# Substitutions in a minibinder directed at LprG

The target was the lipoarabinomannan carrier protein LprG of *Mycolicibacterium hassiacum*, and the binder was a helical miniprotein of 63 residues.

Target sequence: CSKSEESTATDLPDAATLLQQSAETTRGESSVHLLLRTTGELEELPIHSLEGDLTNTPAVAAEGKTTVTVMGQKVEDMPFVVADGDLYAALFGDAISLIGPAADIYDVGAILDPERGLANVLSNFSDAKSVDREKVNDVETVKITGKVSADAVNRIAPQLAVQDAVGGTAWIADGGDHELVQVQLEPRDGVTVTMTLSDWGKPVTVTKPAA

Starting binder: SKEKKPADKFDPRMVKKAMDELKKVKDPKTRKRIIGMLRYFKDNYPVPDAEYLKKILKEAENQ

This is the structural model for those sequences.
Amino acid sequence: CSKSEESTATDLPDAATLLQQSAETTRGESSVHLLLRTTGELEELPIHSLEGDLTNTPAVAAEGKTTVTVMGQKVEDMPFVVADGDLYAALFGDAISLIGPAADIYDVGAILDPERGLANVLSNFSDAKSVDREKVNDVETVKITGKVSADAVNRIAPQLAVQDAVGGTAWIADGGDHELVQVQLEPRDGVTVTMTLSDWGKPVTVTKPAA
Amino acid sequence: SKEKKPADKFDPRMVKKAMDELKKVKDPKTRKRIIGMLRYFKDNYPVPDAEYLKKILKEAENQ
């Protein structure tokens, strides 16, 4: 039988079309499970890893654990909550307490924002090419490489303060609503920021910690 | 222009919070963390009120 031609480079979906479809799907989402990891020297965004649930409904909120460097101290698997623009974390003891405005470290609310976040990143690829099919988190994806505009990078992660387009890779679900499964940015040689997304649309309830 | 990077090099609010927490916290692991943060600040930034910070660190290290 002759069903052997799927998965060739000439049979890959058009990258611009798929990015547009995924951006539209992402723009409509109100929650996600995020795994963020960085590699290389990245002092301006000192989050080594973060795993948590994010929502913008009924308001921007997040909770999870993060490994960060704060004033020279690496804090592993620190529990955190973001609510009402404030970051709460177990930085000054085992209990979560108010630290300050979340944006002083990173505004996690940017990720789901339709104009600052992942949907905007997907809408601002250039030189985009579908290069392979790949399974990520047991999801069949199309891998797309290209460049992400400096403006889009700086909207989702202003700490990076890039001046030129940044190398980018997106892994978009091959079927269904073409949900974004993973995106990787390379702000400079040897440095990556990778976000792996799952459970899009799964309800997330975040309880604001007691004062 | 000599514009510094955003707050990731110096955040006076975090330094103040760390000093205030050091006065209250008794747990040795948490105290060591806070002392390390304040020592990092002292070693890497111009220190406004340097004598107060040195006093606080000296007292905390003798606890």

The site on LprG comprised two loops, presenting the hydrophobic side chains of Met71 and Phe92, together with neighboring strand residues and the acidic Asp104 in a helix. The binder met this surface with its first two helices. All structures and binding outcomes were computed, and none has experimental support.

Each trial was built on and compared with the baseline, the best design up to that point. Substitutions always refer to the binder.

## 1. Positions 17, 37 and 56

This trial put histidine in place of Lys17, isoleucine in place of Met37 and valine in place of Ile56. In helix 1, Lys17 had touched target Phe92 and hydrogen-bonded to the Leu98 backbone. In helix 2, Met37 had contacted target Met71, Gln73 and Phe92, while Ile56 in helix 3 had no stable contact.

The predicted effect on affinity was probably detrimental, and the baseline was kept. His17 retained Phe92 without the hydrogen bond, and Ile37 additionally reached target Leu91. The binder shifted, separating its Thr30 and Ile34 from Phe92. These losses may have mattered, but no single substitution could be blamed.

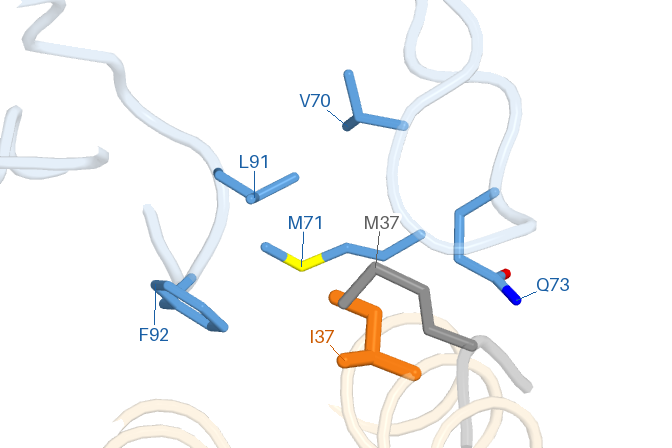
Isoleucine (orange) in place of Met37 (gray), with target Met71, Gln73, Leu91 and Phe92 among the residues in blue. Here and below, any dashes link polar atoms that lie close in one sampled model; the text goes by what most predictions agree on, which may be fewer bonds.

## 2. Positions 33, 37 and 40

Helix 2 received isoleucine in place of Arg33, tryptophan in place of Met37 and leucine in place of Tyr40. Arg33 had lain against target Gln73 and Val75 and hydrogen-bonded to the Leu91 backbone. Met37 had spanned both loops, and Tyr40 had covered target Met71 and Gly72.

Modelled binding showed a large regression from the baseline, and the set was discarded. The binder could not be placed reliably. Reshaping so much of one helical face plausibly spoiled its fit.

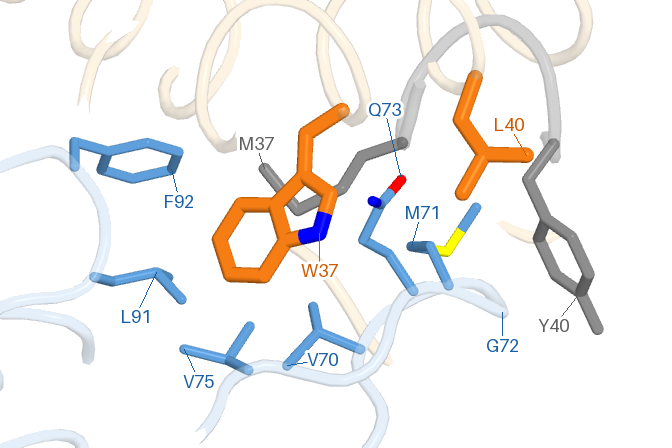
Tryptophan in place of Met37 and leucine in place of Tyr40, with target Met71, Gly72, Gln73 and Phe92.

## 3. Position 11

Threonine was tried in place of Asp11, a helix 1 residue close to the similarly charged target Asp104.

The substitution seemed inconsequential for predicted binding and was not retained. Thr11 grazed target Met71, while binder Pro6 and Lys9 reached Asp104, and Pro6 also met target Gln159. The repulsion had apparently cost little.

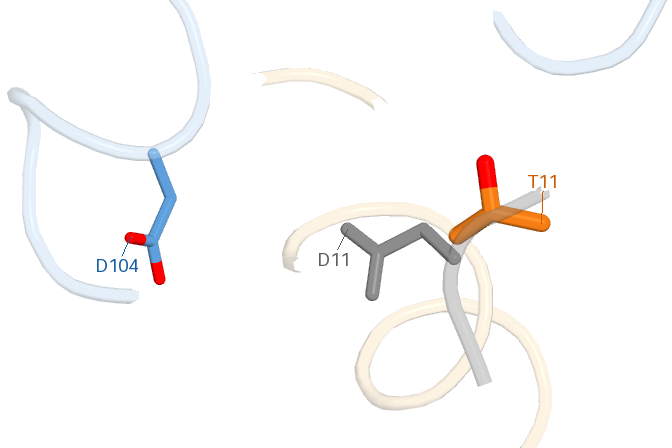
Threonine in place of Asp11, with target Asp104.

## 4. Position 14

Isoleucine was introduced in place of Met14, which had rested on target Met71 from helix 1.

This form was predicted to grip the target about as tightly as the baseline, which stood. Ile14 contacted both Met71 and Phe92, and binder Arg33 traded its packing on target Gln73 for Leu91. One hydrophobic residue could apparently stand in for another of similar size.

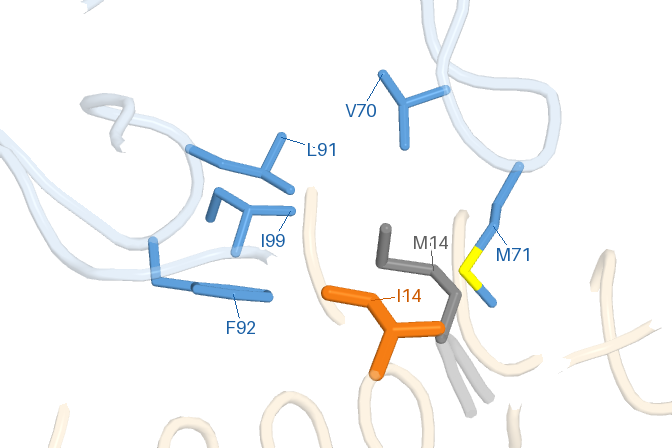
Isoleucine in place of Met14, with target Val70, Met71, Phe92 and Ile99.

## 5. Position 37

Phenylalanine was tested in place of Met37, the helix 2 residue lying among target Met71, Gln73 and Phe92.

The substitution worsened computed binding and was dropped. Phe37 kept those partners and added Leu91, but the binder moved. Its Lys17 and Thr30 left Phe92 and its Arg33 left Gln73, although Lys2 and Lys9 formed salt bridges with target Glu44 and Asp104, respectively. The rigid ring may have fitted only by displacing its neighbors.

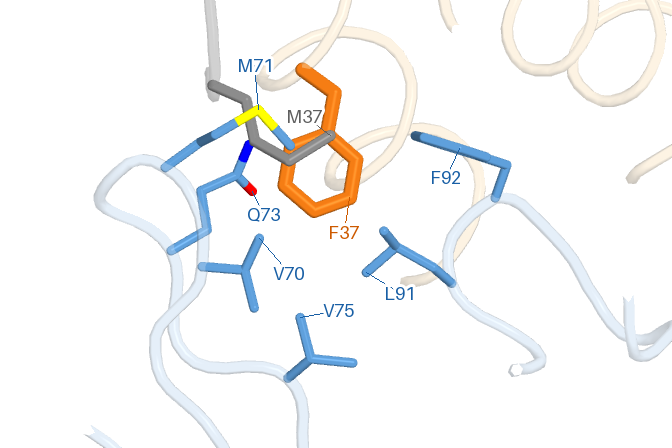
Phenylalanine in place of Met37, with target Met71, Gln73, Leu91 and Phe92.

## 6. Position 17

Valine was put in place of Lys17, which had touched target Phe92 and hydrogen-bonded to the Leu98 backbone.

The binder bearing valine was predicted to engage the target far less tightly than the baseline and was rejected. No dependable arrangement of the complex emerged. Valine is short and branched near the backbone, so it may have both lacked reach and weakened helix 1.

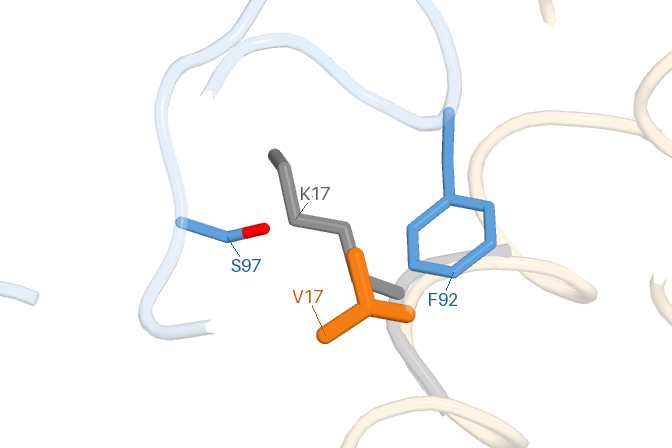
Valine in place of Lys17, with target Phe92 and Ser97 and the earlier binder superposed on the new pose.

## 7. Positions 7, 15 and 58

This trial combined proline in place of Ala7, serine in place of Val15 and arginine in place of Lys58. Val15 in helix 1 had contacted target Met71, whereas Ala7 in the N-terminal loop and Lys58 in helix 3 had no persistent partners.

The expected effect on affinity was strongly detrimental, and the baseline stayed. The binder's position became uncertain. A polar serine may have removed useful cover from Met71, although proline could also have redirected the loop.

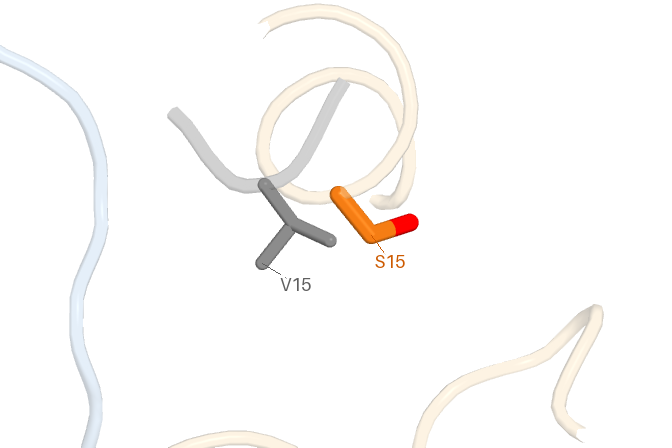
Serine in place of Val15, with the earlier binder superposed on the new pose and no target residue near enough to draw.

## 8. Positions 14, 17 and 30

The substitutions were isoleucine in place of Met14, methionine in place of Lys17 and valine in place of Thr30. On the target, Met14 had touched Met71, Lys17 had engaged Phe92 and Leu98, and Thr30 had met Phe92 from helix 2.

Modelled binding showed essentially no change from the baseline, which was kept. Ile14 now lay against target Ile99, Met17 against Phe92, and Val30 against Phe92 and Gly93. Binder Phe10 gained Met71, but binder Asp27 approached the like-charged target Asp94. Added packing may have offset that repulsion and the missing Leu98 hydrogen bond.

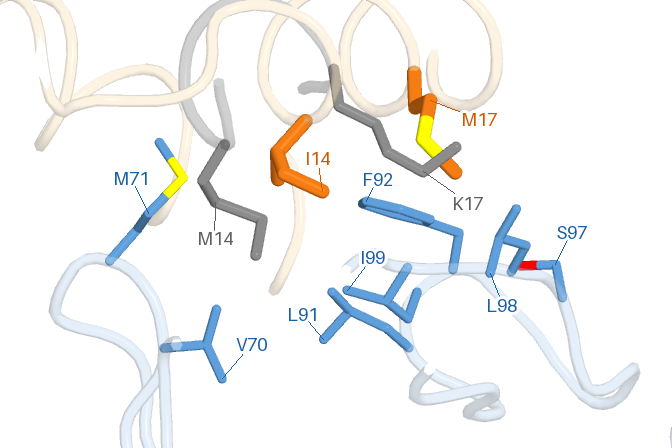
Isoleucine in place of Met14 and methionine in place of Lys17, with target Met71, Phe92, Leu98 and Ile99.

## 9. Positions 8, 14 and 36

The binder received arginine in place of Asp8, valine in place of Met14 and serine in place of Gly36. Loop residue Asp8 had no stable contact, Met14 had touched target Met71, and the Gly36 backbone in helix 2 had hydrogen-bonded to target Gln73.

The combination appeared highly unfavorable to predicted binding and was discarded. With no reliable complex to inspect, crowding by serine, reduced packing by valine and the charge reversal all remained possible causes.

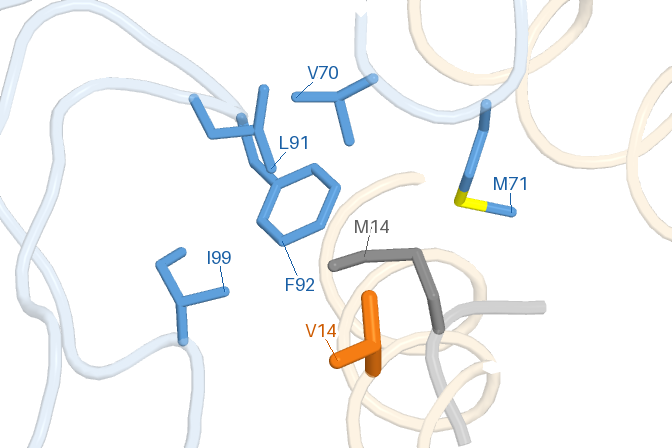
Valine in place of Met14, with target Val70, Met71, Phe92 and Ile99.

## 10. Position 17

Methionine was tested alone in place of Lys17, the partner of target Phe92 and the Leu98 backbone.

This form was predicted to grip the target less tightly and was not kept. Met17 contacted Phe92 and Ile99 but lacked the hydrogen bond, and binder Thr30 lost Phe92. Length without a polar tip seemed insufficient here, and the companion substitutions in trial 8 may have compensated.

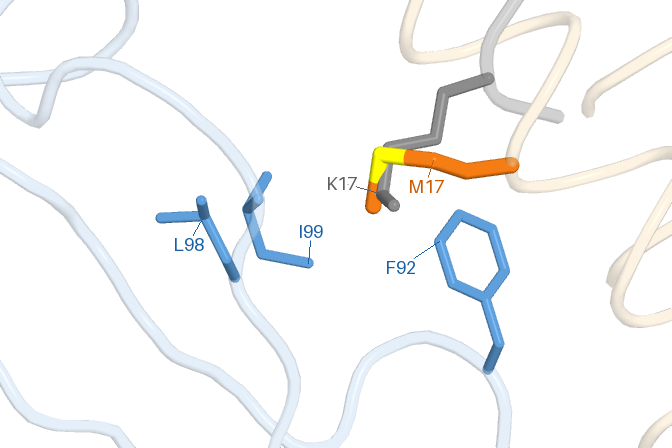
Methionine in place of Lys17, with target Phe92, Leu98 and Ile99.

## 11. Position 1

Asparagine was put in place of Ser1, the N-terminal residue, which had no lasting contact with the target.

The substitution slightly improved computed binding and entered the baseline. Asn1 made no lasting contact either, so the contacts did not explain the gain.

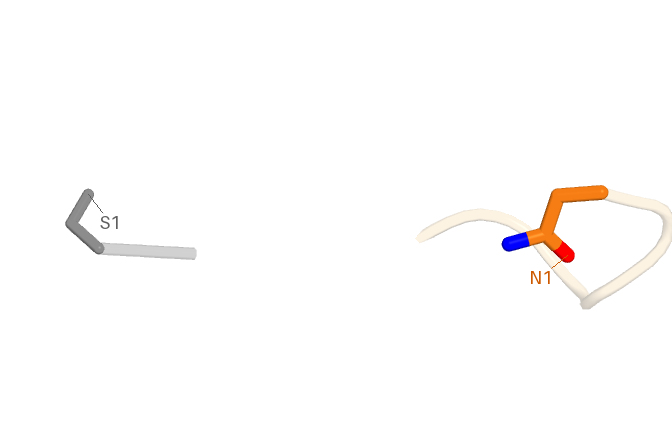
Asparagine in place of Ser1, with the earlier binder superposed on the new pose and no target residue within drawing range.

## 12. Position 30

Isoleucine was introduced in place of Thr30, which had leaned on target Phe92.

The binder bearing isoleucine was expected to engage the target about as tightly as the baseline, so threonine remained. Ile30 kept Phe92 and extended to Gly93, suggesting that a little more hydrophobic contact here was not enough by itself.

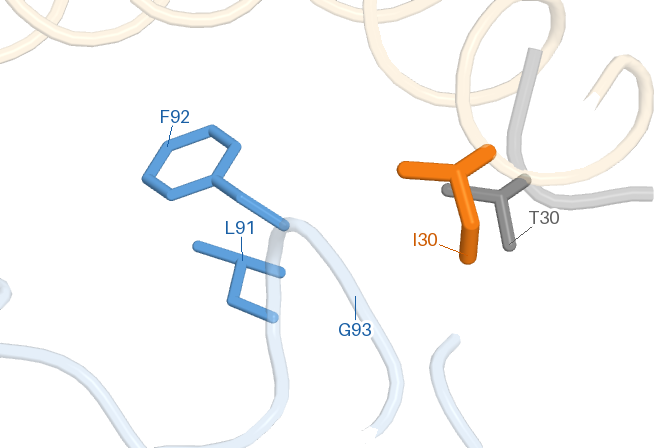
Isoleucine in place of Thr30, with target Leu91, Phe92 and Gly93.

## 13. Positions 10, 21 and 30

This trial put isoleucine in place of Phe10, histidine in place of Glu21 and leucine in place of Thr30. In the baseline's helix 1, Phe10 had contacted target Met71, while Glu21 had shared target Phe92 with Thr30 of helix 2.

The predicted effect on affinity was detrimental, and the set was dropped. His21 and Leu30 both held Phe92, with Leu30 adding Gly93, but Ile10 had no steady partner and binder Arg33 left target Gln73. Loss of the aromatic ring was a plausible cause, though it was not tested alone.

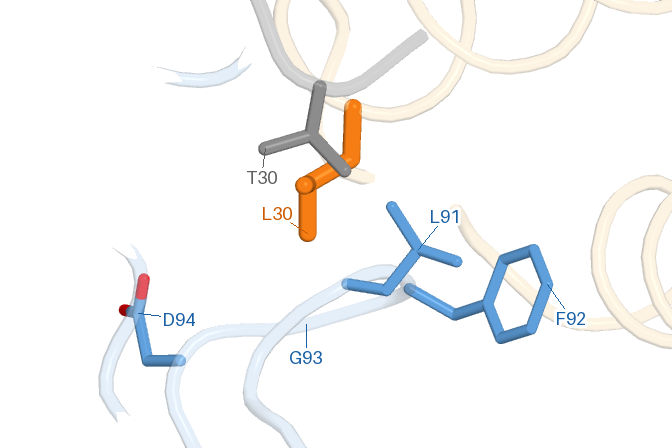
Leucine in place of Thr30, with target Leu91, Phe92, Gly93 and Asp94.

## 14. Positions 30, 34 and 37

Helix 2 received leucine in place of Thr30, leucine in place of Ile34 and isoleucine in place of Met37. Each original residue had touched target Phe92, and Met37 had also contacted Met71, Gln73 and Leu91.

Modelled binding showed an improvement on the baseline, and all three were carried forward. The new residues kept those partners, and Leu30 added target Gly93. The binder shifted, bringing its Arg33 against Leu91 and its Asp11 away from target Asp104. Because Ile37 and Leu30 had each appeared in less favorable combinations, the gain may have reflected how these aliphatic side chains fitted together.

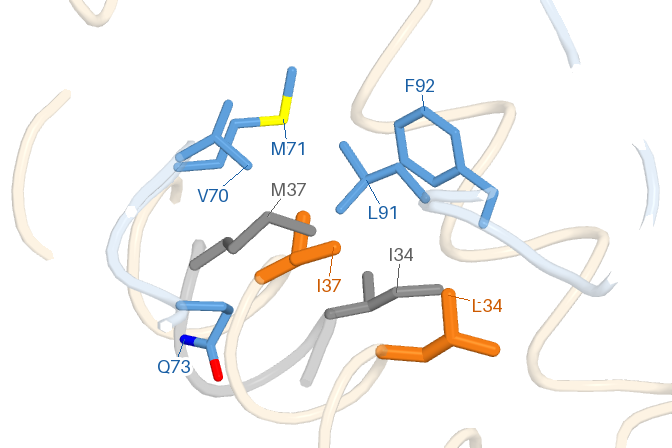
Isoleucine in place of Met37 and leucine in place of Ile34, with target Met71, Gln73, Leu91 and Phe92.

## 15. Positions 6, 9 and 36

The substitutions were leucine in place of Pro6, phenylalanine in place of Lys9 and leucine in place of Gly36. Loop residue Pro6 had no regular partner, Lys9 in helix 1 had lain against target Asp104, and the Gly36 backbone had hydrogen-bonded to target Gln73.

The set seemed very unfavorable to predicted binding and was rejected. No trustworthy binding mode was found. As in trial 9, a side chain at position 36 may have obstructed Gln73, but removing a positive charge beside Asp104 could also have contributed.

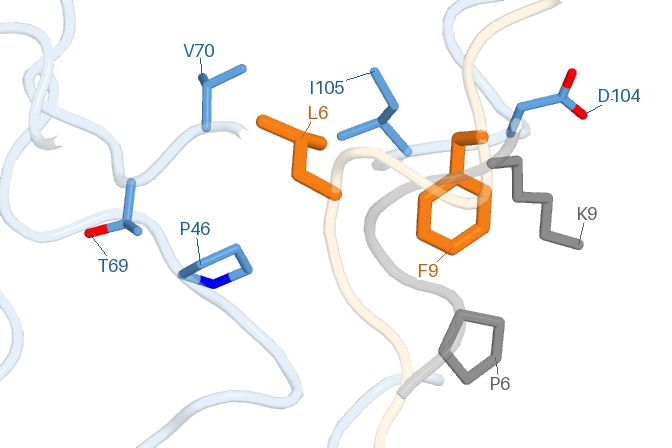
Leucine in place of Pro6 and phenylalanine in place of Lys9, with target Pro46, Val70, Asp104 and Ile105 and the earlier binder superposed on the new pose.

## 16. Positions 12, 17 and 21

Helix 1 received leucine in place of Pro12, glutamate in place of Lys17 and histidine in place of Glu21. Pro12 had no stable contact. Lys17 and Glu21 had both touched target Phe92, and in this baseline Lys17 no longer bonded to target Leu98.

This form was predicted to grip the target more tightly and became the baseline. Glu17 and His21 kept Phe92, while Leu12 made no steady contact. The binder shifted so that its Phe10 met target Asp104 and Ile105 and its Arg13 hydrogen-bonded to the Ile99 backbone. Binder Ala18, Arg33 and Ile37 lost packing with target Phe92, Leu91 and Gln73, respectively. Removing proline may have let helix 1 settle differently, but no substitution was isolated.

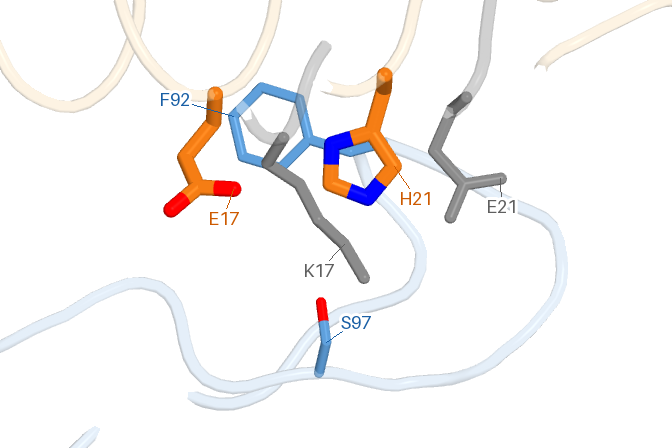
Glutamate in place of Lys17 and histidine in place of Glu21, with target Phe92 and Ser97.

## Final design and target preferences

The best design overall came from trial 16: NKEKKPADKFDLRMVKEAMDHLKKVKDPKLRKRLIGILRYFKDNYPVPDAEYLKKILKEAENQ

It carried Asn1, Leu12, Glu17, His21, Leu30, Leu34 and Ile37. Its predicted binding was far better than that of the starting binder, with moderate confidence in the modelled interface.

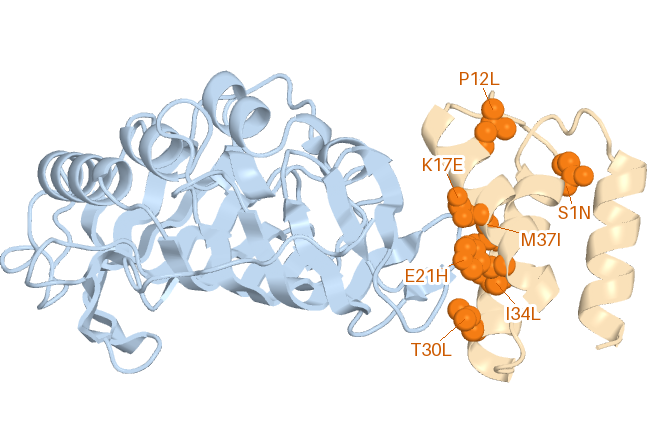
The final complex, with the target in pale blue, the binder in pale orange and side chains that differ from the start as orange spheres.

The predictions favored a binder that enclosed both hydrophobic loop residues of the target. Met71 was covered by aliphatic binder residues Met14, Val15 and Ile37 and by aromatic Tyr40, Phe41 and Tyr45. Phe92 was surrounded by binder Met14, Glu17, His21, Leu30 and Leu34, while the ring of binder Phe10 lay against target Val70, Asp104 and Ile105. Polar anchors completed the interface: binder Arg13 engaged Asp104 and the Ile99 backbone, Arg33 bonded to the Leu91 backbone, and the Gly36 backbone bonded to Gln73.

The favored side chains were methionine or isoleucine at position 14, a long polar residue at 17, and leucines at 30 and 34 together with isoleucine at 37. Single substitutions argued against valine or methionine at 17 and phenylalanine at 37. Combined substitutions suggested, less directly, avoiding any side chain at 36, a polar residue at 15, and the loss of Phe10, Arg33 or Tyr40. Extra contacts at one position did not by themselves raise predicted affinity, and the clear gains came from grouped substitutions that reseated the binder while keeping both target loops covered.